# Nanobody mutations at the surface of AP complex subunit sigma

The target is AP complex subunit sigma: MIRFILVQNRQGKTRLSKWYVPYDDDEKVHLRGEVHRLVAPRDQSNFVEVGLFFCVCVDANDNELAYLEAIHFFVEVLDTFFDNVCELDLVFNFYKVYAIVDEIFLAGEIEATSKDVILARLEELEKLE

The starting nanobody, numbered sequentially along its chain: EVQLQASGGGLVQAGGSLRLSCAASGSGVNIDAMAWYRQSPGKERELVAKSSAGGIYYADSVKGRFTISNDAAKNTVDLQMNSLKPEDTAVYYCNAWRIKDVNYFFLAIDVWGQGTQVTVSS

Modelled complex:
């Protein structure tokens, strides 16, 4: 089960948060800061292009590869929809980003779906705007 | 797979001390953070203290009384609890994170130990 999803910039600003476990507000504040402090030093590359850290917290189980594949799929969908996704896309289009999250991760579980299905549903949402 | 074993709970008088210990075992993985949580009857589980490379955190209710420490060589985290109060009575749980990273992805794997009862009598 997924406990939470965070997307943060290099400065530790959270651009997306999804909580599947009932954390209280003080713990959420701590977790956002702790995630940043743990993941930011791990970026050992000279990544000029990479401005976002994608972090997913999951319960321990034997399906760790599936969660990594789901995170990769999520980023791939974002990249296709936004045509090279960037931080500003998350800020200005947060509703659509959360819709993508909810298509891939329902109640903390990975959904069996495809990029084409998700993109078709997002196209329908854009028609309602 | 990582397993956590908590120990050191028990019954103690108010003003007393206890030391909890949590040992991580398992093949081939690094522990990136270790924490202690507690749960009193009828309440949500709360974070008590956490130790990682990012620093040390204490809940306000335990600052100055509790000390978290780790021993990377033994893969253990201890919680020294001093000046115990009846309000500290709870089941204490050890928690650890393992972080896996691929490029800009990070998977934090949340591992829980069995609880150990701490009872502080007035």
């Amino acid at each position: 089960m997924i406990r939470f999803i965070l997307v943060q910039n290099r400065q530790g600003k959270t651009r997306l948060s999804k909580w599947y476990v009932p954390y209280d507000d003080d713990e959420k504040v701590h977790l956002r800061g702790e995630v940043h402090r743990l993941v930011a030093p791990r970026d050992q590359s000279n990544f000029v292009e990479v401005g976002l850290f994608f972090c997913v917290c999951v319960d321990a189980n034997d399906n760790e590869l599936a969660y990594l594949e789901a995170i990769h799929f999520f980023v791939e969908v974002l990249d296709t929809f936004f045509d090279n996704v960037c931080e500003l896309d998350l800020v200005f289009n947060f509703y659509k980003v959360y819709a993508i999250v909810d298509e891939i991760f329902l109640a903390g579980e990975i959904e069996a779906t495809s990029k084409d299905v998700i993109l078709a549903r997002l196209e329908e949402l854009e028609k309602l705007e | 797979e990582v397993q956590l074993q908590a120990s050191g709970g028990g019954l103690v008088q108010a003003g007393g001390s206890l030391r909890l210990s949590c040992a991580a075992s398992g093949s081939g993985v690094n522990i990136d953070a270790m924490a202690w949580y507690r749960q009193s009857p009828g309440k949500e589980r709360e974070l008590v203290a956490k130790s990682s490379a990012g620093g040390i955190y204490y809940a306000d209710s335990v600052k100055g009384r509790f000390t978290i420490s780790n021993d990377a060589a033994k893969n253990t985290v201890d919680l020294q609890m001093n000046s115990l109060k009846p309000e500290d009575t709870a089941v204490y749980y050890c928690n650890a994170w393992r972080i896996k990273d691929v490029n800009y992805f990070f998977l934090a794997i949340d591992v829980w130990g069995q609880g150990t009862q701490v009872t502080v009598s007035s």

All structures and effects on binding here are a model's predictions, not measurements.

## The CDR3 strand and CDR2

In the binder, CDR2's S52 hydrogen-bonds to target E34, while CDR3's I99 rests on target L38 and R42, and F106 on target V39, R42, F53 and C55. S52P+I99G+F106L would impair predicted recognition. True?

True, and severely. The model cannot place this mutant with confidence, so new contacts are unknown. Shrinking two hydrophobic side chains and removing a hydroxyl could each contribute. The starting design remains the baseline.

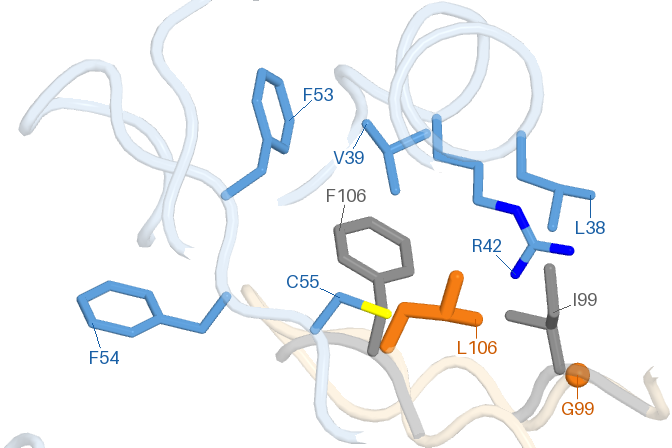
F106L and I99G near target L38, V39 and R42, with old side chains gray, new ones orange and target residues blue. In every panel, a dashed line is a polar contact in that particular model; the text goes by what most predictions agree on, which may be fewer bonds.

Further along CDR3 from F106, A108 touches target C57, and I109 meets target A60 and E64. Is predicted binding better after F106Y+A108I+I109L, or not?

Better, yes, and this becomes the baseline. Y106 and L109 keep their predecessors' partners, while I108 also reaches target F4 and V35. Filling that hydrophobic space plausibly helps, though the mutations are not tested separately.

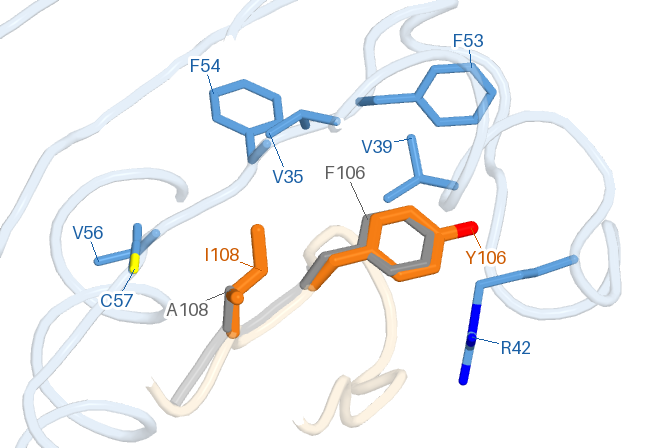
F106Y and A108I beside target V35, V39 and C57.

In CDR2, G54 only grazes target R37 and L38, and G55 has no lasting contact. What happens to predicted binding with G54D+G55D?

It likely goes up, and both mutations carry forward. D54 finds no steady partner, but D55 forms a salt bridge with target R37. That charge pairing may explain the gain.

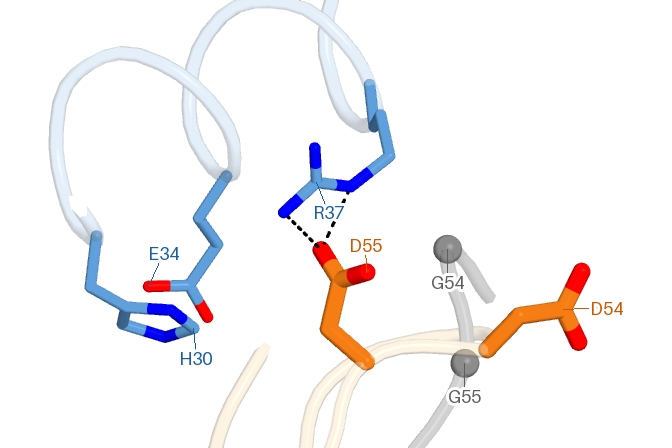
G55D and G54D near target E34 and R37.

At the CDR3 tip, D101 forms a salt bridge with target R42, N103 brushes target S45, and F105 lies against target F54, I71 and H72. Is D101S+N103P+F105G an improvement or a regression in predicted binding?

An improvement, and the new baseline. All three replacements touch the target only lightly, although binder Y104 gains contact with target H72. The contacts hardly explain the gain; proline and glycine may suit the turn.

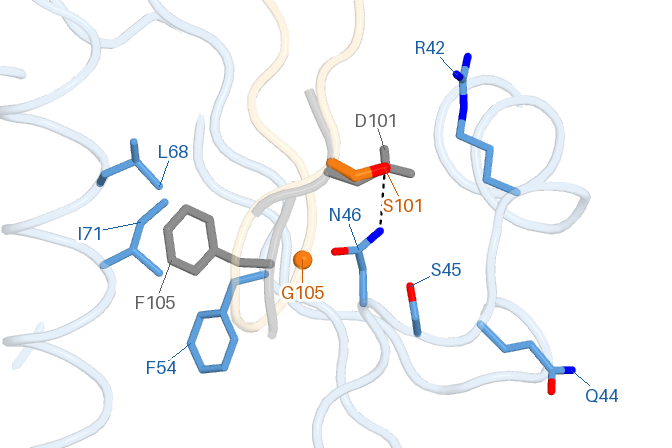
F105G and D101S near target R42, N46 and F54.

## The hydrophobic patch and its rim

Binder S52 bonds to target E34, I99 covers target L38, V39 and R42, and I108 meets target F4, V35 and C57. Assume S52A+I99Q+I108L were introduced. Is binding predicted to drop?

Yes, sharply, so the baseline stands. A52 cannot make the hydrogen bond, Q99 only skims target L38, and L108 trades target F4 and V35 for C55. Poorer coverage of the hydrophobic patch is a likely cause.

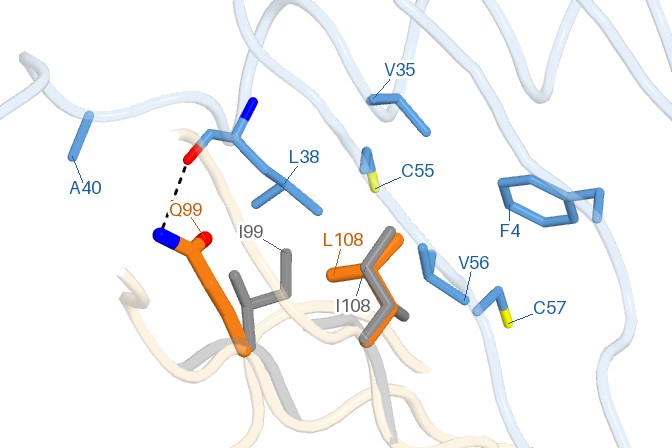
I108L and I99Q near target F4, V35 and L38.

Binder D55 and K100 form salt bridges with target R37 and E64, respectively, and Y106 lies on target V39, R42 and C55. D55E+K100L+Y106S would weaken predicted recognition. True?

True, by a wide margin. E55 and L100 still touch their partners, but both salt bridges disappear. S106 keeps its backbone bonds yet packs only against target V39. Lost charge pairing and the missing ring probably both cost.

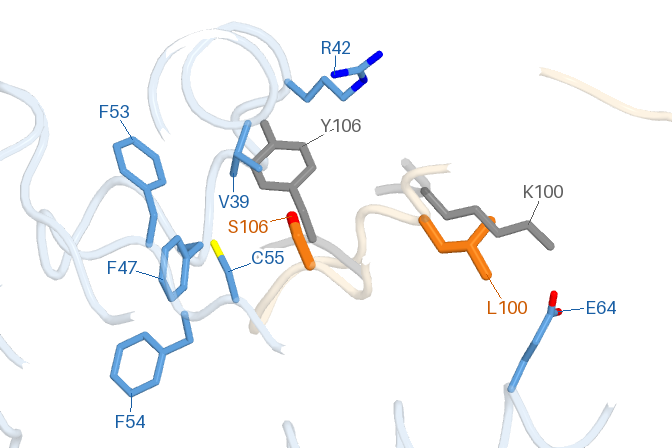
Y106S and K100L near target V39, R42 and E64.

Binder Y106 and I108 pair through their backbones with target F54, V56 and V58, and L109 touches target A60 and E64. Does Y106N+I108Y+L109S make predicted binding better, or not?

It makes it much worse. The backbone pairing survives, but N106 loses the ring's packing and S109 shifts to target V58. Y108 gains contacts, including target L38 and V39, but loses F4. Strand pairing alone appears insufficient.

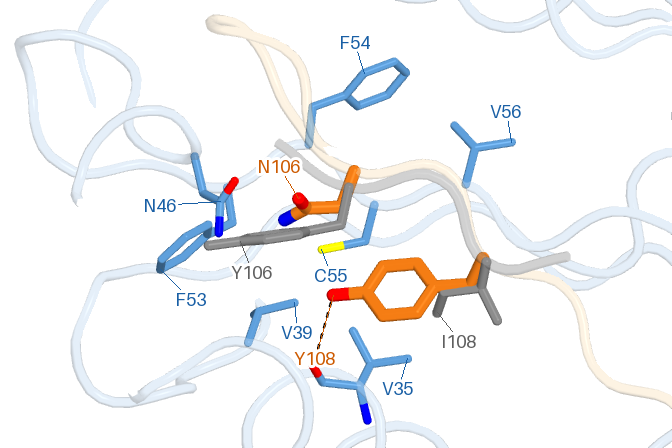
I108Y and Y106N beside target V35, V39 and C55.

Binder I99 and Y106 both contact target V39 and R42, and D110 forms a salt bridge with target R3. What happens to predicted binding with I99P+Y106W+D110H?

It likely falls a long way. W106 retains the tyrosine's partners, but P99 loses steady contact and H110 loses the salt bridge. Uncovering the helix at target L38 and V39 is one plausible cause.

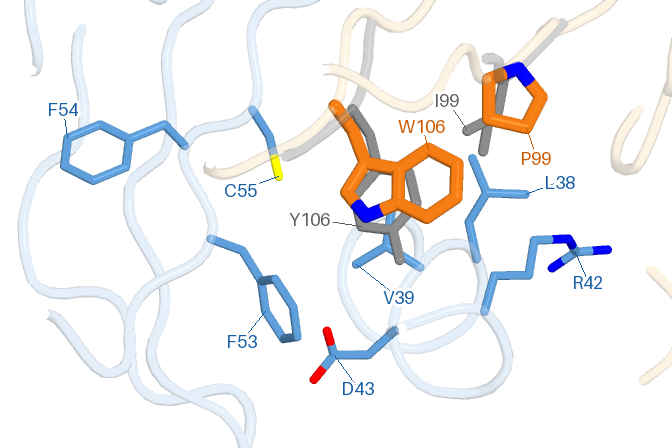
Y106W and I99P near target L38, V39 and R42.

Binder S52 bonds to target E34, I108 reaches target F4 and V35, and L109 rests on target A60 and E64. Would S52M+I108L+L109N be a predicted improvement or regression?

A large regression. M52 swaps the hydrogen bond for packing on target R37 and L38, and N109 makes only glancing contacts. L108 again misses target F4 and V35, suggesting that isoleucine's branching suits this spot better.

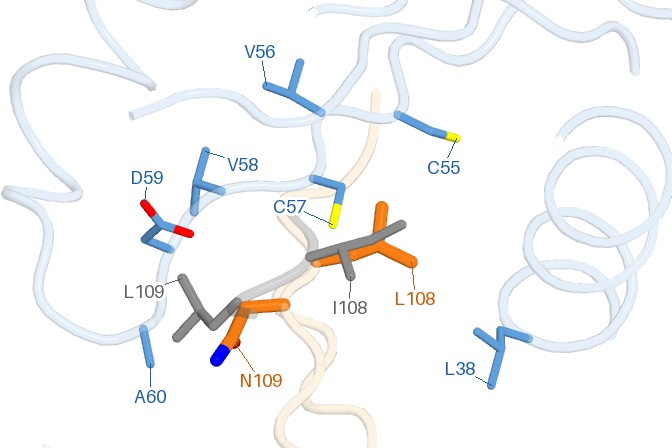
I108L and L109N beside target C55, C57 and A60.

## The CDR3 base and the CDR2 face

Binder R98 has no lasting partner, Y106 covers target V39, R42 and C55, and D110 pairs with target R3. With R98K+Y106F+D110T, is binding predicted to drop?

No, it is predicted to stay level, and the baseline is kept. K98 remains free, and F106 packs much like tyrosine, adding target F53. T110 loses the salt bridge but adds a hydrogen bond to target V58's backbone. Both that bridge and the tyrosine hydroxyl seem dispensable here.

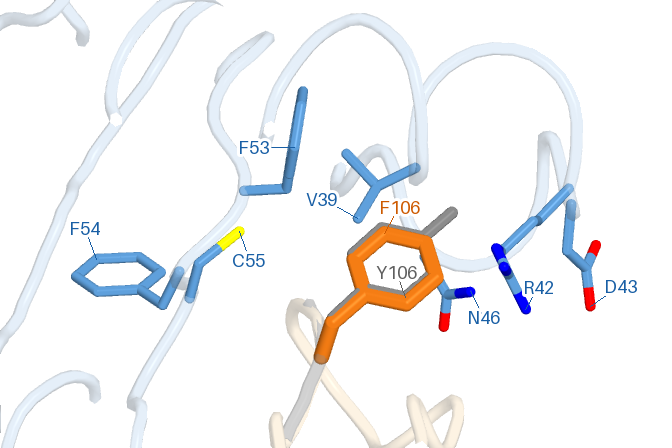
Y106F beside target V39, R42, F53 and C55.

Binder I108 sits against target F4, V35 and C57, and D110 against target R3. I108W+D110E would impair predicted recognition. True?

True, greatly. E110 preserves the salt bridge, while W108 gains target L38 and C55 but loses F4. Binder W97 also loses target V35, so the bulky new ring may crowd their shared patch.

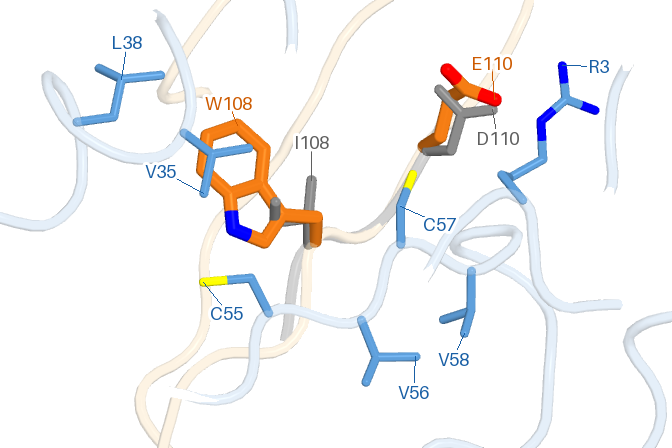
I108W and D110E near target R3, V35 and L38.

Binder S52 bonds to target E34, Y57 leans on target H30, and L107 touches target V58 and E64. Is predicted binding better after S52A+Y57R+L107V, or not?

Not better; about the same, so the baseline stays. A52 loses the bond and V107 makes only faint contacts, but R57 forms salt bridges with target E27 and E34. These may offset the losses.

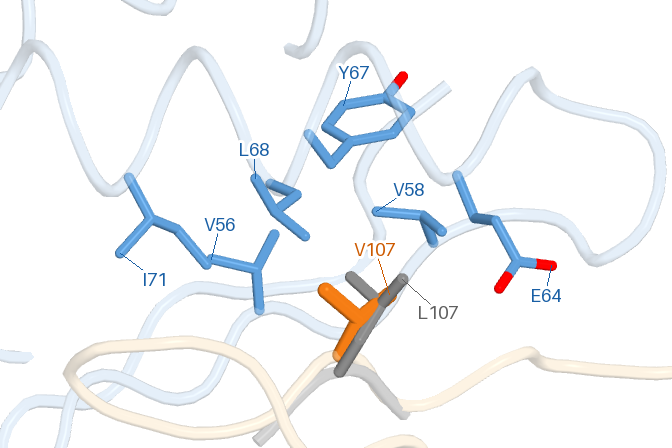
L107V near target V58, E64 and L68.

Binder S52 contacts target E34 and L38, while L109 spans target A60 and E64. What happens to predicted binding with S52N+L109P?

It likely goes down steeply. N52 keeps the hydrogen bond, but P109 loses target E64, and neighbouring binder I108 slips off target F4. Proline may distort the paired strand, though its effect is not isolated.

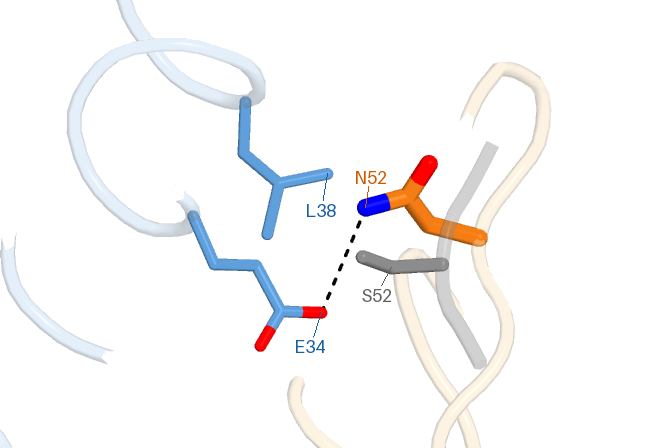
S52N beside target E34 and L38.

Binder I108 packs against target F4, V35 and C57, and D110 against target R3 and C57. For predicted binding, is I108T+D110G an improvement or a regression?

A regression. Both positions keep their backbone bonds, but T108 packs only on target C57, and G110 has no side chain to offer. Threonine is branched like isoleucine, yet probably too short and polar for this patch.

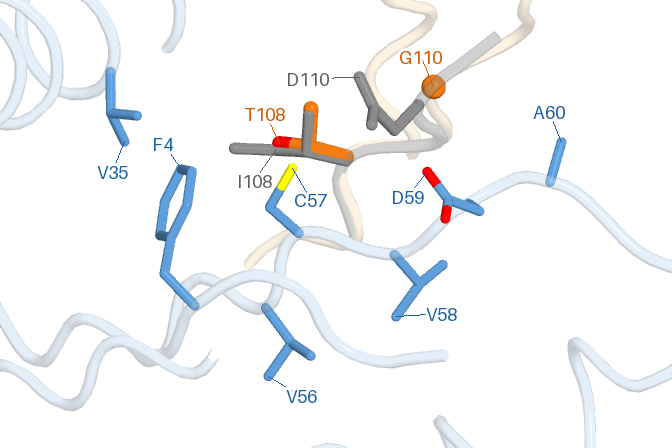
I108T and D110G near target F4, V35 and C57.

## The aromatic contacts and the CDR3 tip

Binder I99 covers target L38, V39 and R42, K100 pairs with target E64, and G105 grazes target N46 and F54. Assume I99N+K100R+G105Y were introduced. Is binding predicted to drop?

Yes, heavily. R100 keeps the salt bridge, and Y105 gains target I71, H72 and V75, but N99 retains only target L38. The added ring evidently cannot make up for the losses and may itself disturb the turn.

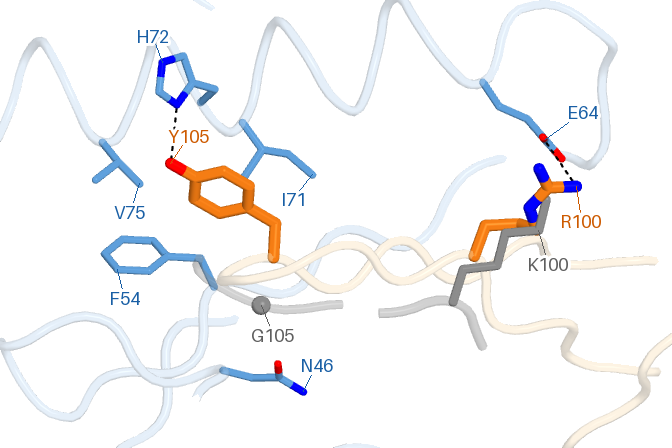
G105Y and K100R near target E64, I71 and H72.

Binder Y57 touches target H30, W97 spans target F4, L31, V35 and L38, and L109 meets target A60 and E64. Y57R+W97Y+L109Q would impair predicted recognition. True?

True. R57 and Q109 hydrogen-bond to target H30 and E64, respectively, but Y97 holds only target L31. The new polar bonds probably cannot replace tryptophan's broad hydrophobic coverage.

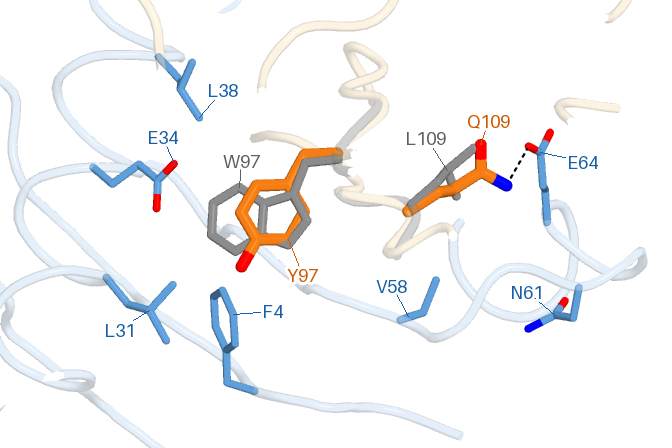
W97Y and L109Q near target F4, L31 and E64.

Binder Y104 rests on target I71, H72 and V75 and bonds to target F54's backbone, while I108 reaches target F4 and V35. Is predicted binding better with Y104W+I108H, or not?

It is far worse. W104 touches more residues but loses the backbone bond, and H108 loses target F4 while placing a polar ring among hydrophobic neighbours. Fit seems to matter more than extra contacts.

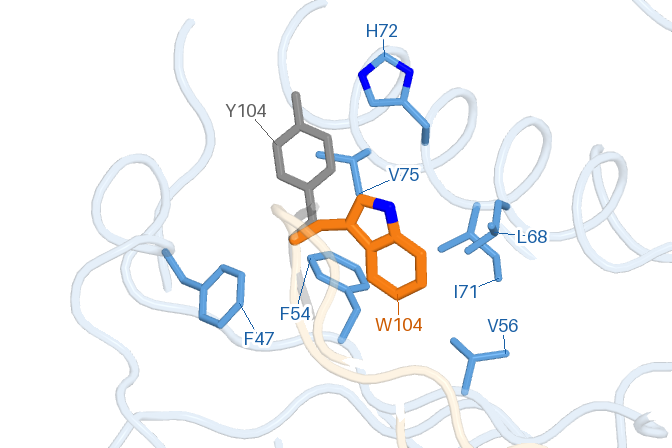
Y104W beside target F54, I71, H72 and V75.

Binder K100 pairs with target E64, Y104 lies on target I71, H72 and V75, and G105 brushes target F54. What happens to predicted binding with K100R+Y104F+G105V?

It likely goes down. R100 keeps the salt bridge and V105 touches target I71, but F104 loses the helix packing, retaining just its backbone bond. Either the missing hydroxyl or a stiffer turn could shift the ring.

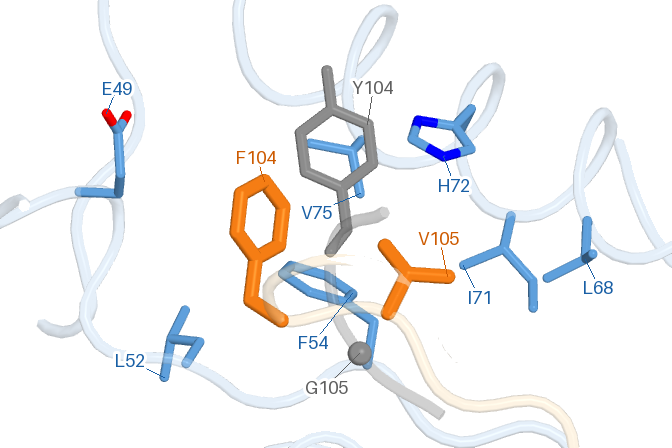
Y104F and G105V near target F54, I71 and H72.

## What the target wants

The best design is the last baseline, G54D+G55D+D101S+N103P+F105G+F106Y+A108I+I109L, predicted to bind far better than the start: EVQLQASGGGLVQAGGSLRLSCAASGSGVNIDAMAWYRQSPGKERELVAKSSADDIYYADSVKGRFTISNDAAKNTVDLQMNSLKPEDTAVYYCNAWRIKSVPYGYLILDVWGQGTQVTVSS

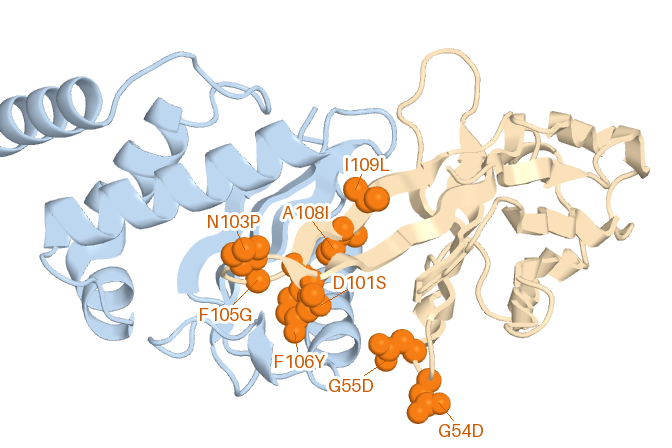
The final complex, with the target pale blue, the binder pale orange and side chains that differ from the start as orange spheres.

Because mutations come in groups, individual preferences are inferences. The predictions favor a CDR3 that pairs as a strand with target F54, V56, V58 and A60, supported by well-fitted hydrophobic side chains. Binder W97, I99 and I108 cover the patch formed by target F4, L31, V35, L38 and V39. Binder position 106 suits tyrosine or phenylalanine, 109 leucine or isoleucine, and 104 tyrosine beside a glycine at 105.

At the rim, the predictions favor binder D55 opposite target R37 and a positive residue at 100 opposite target E64. Binder S52's hydrogen bond and D110's salt bridge appear negotiable when other contacts replace them.

They disfavor leucine, rings or polar residues at binder position 108, small or polar residues at 99 and 106, and proline or polar residues at 109, even where the backbone pairing survives.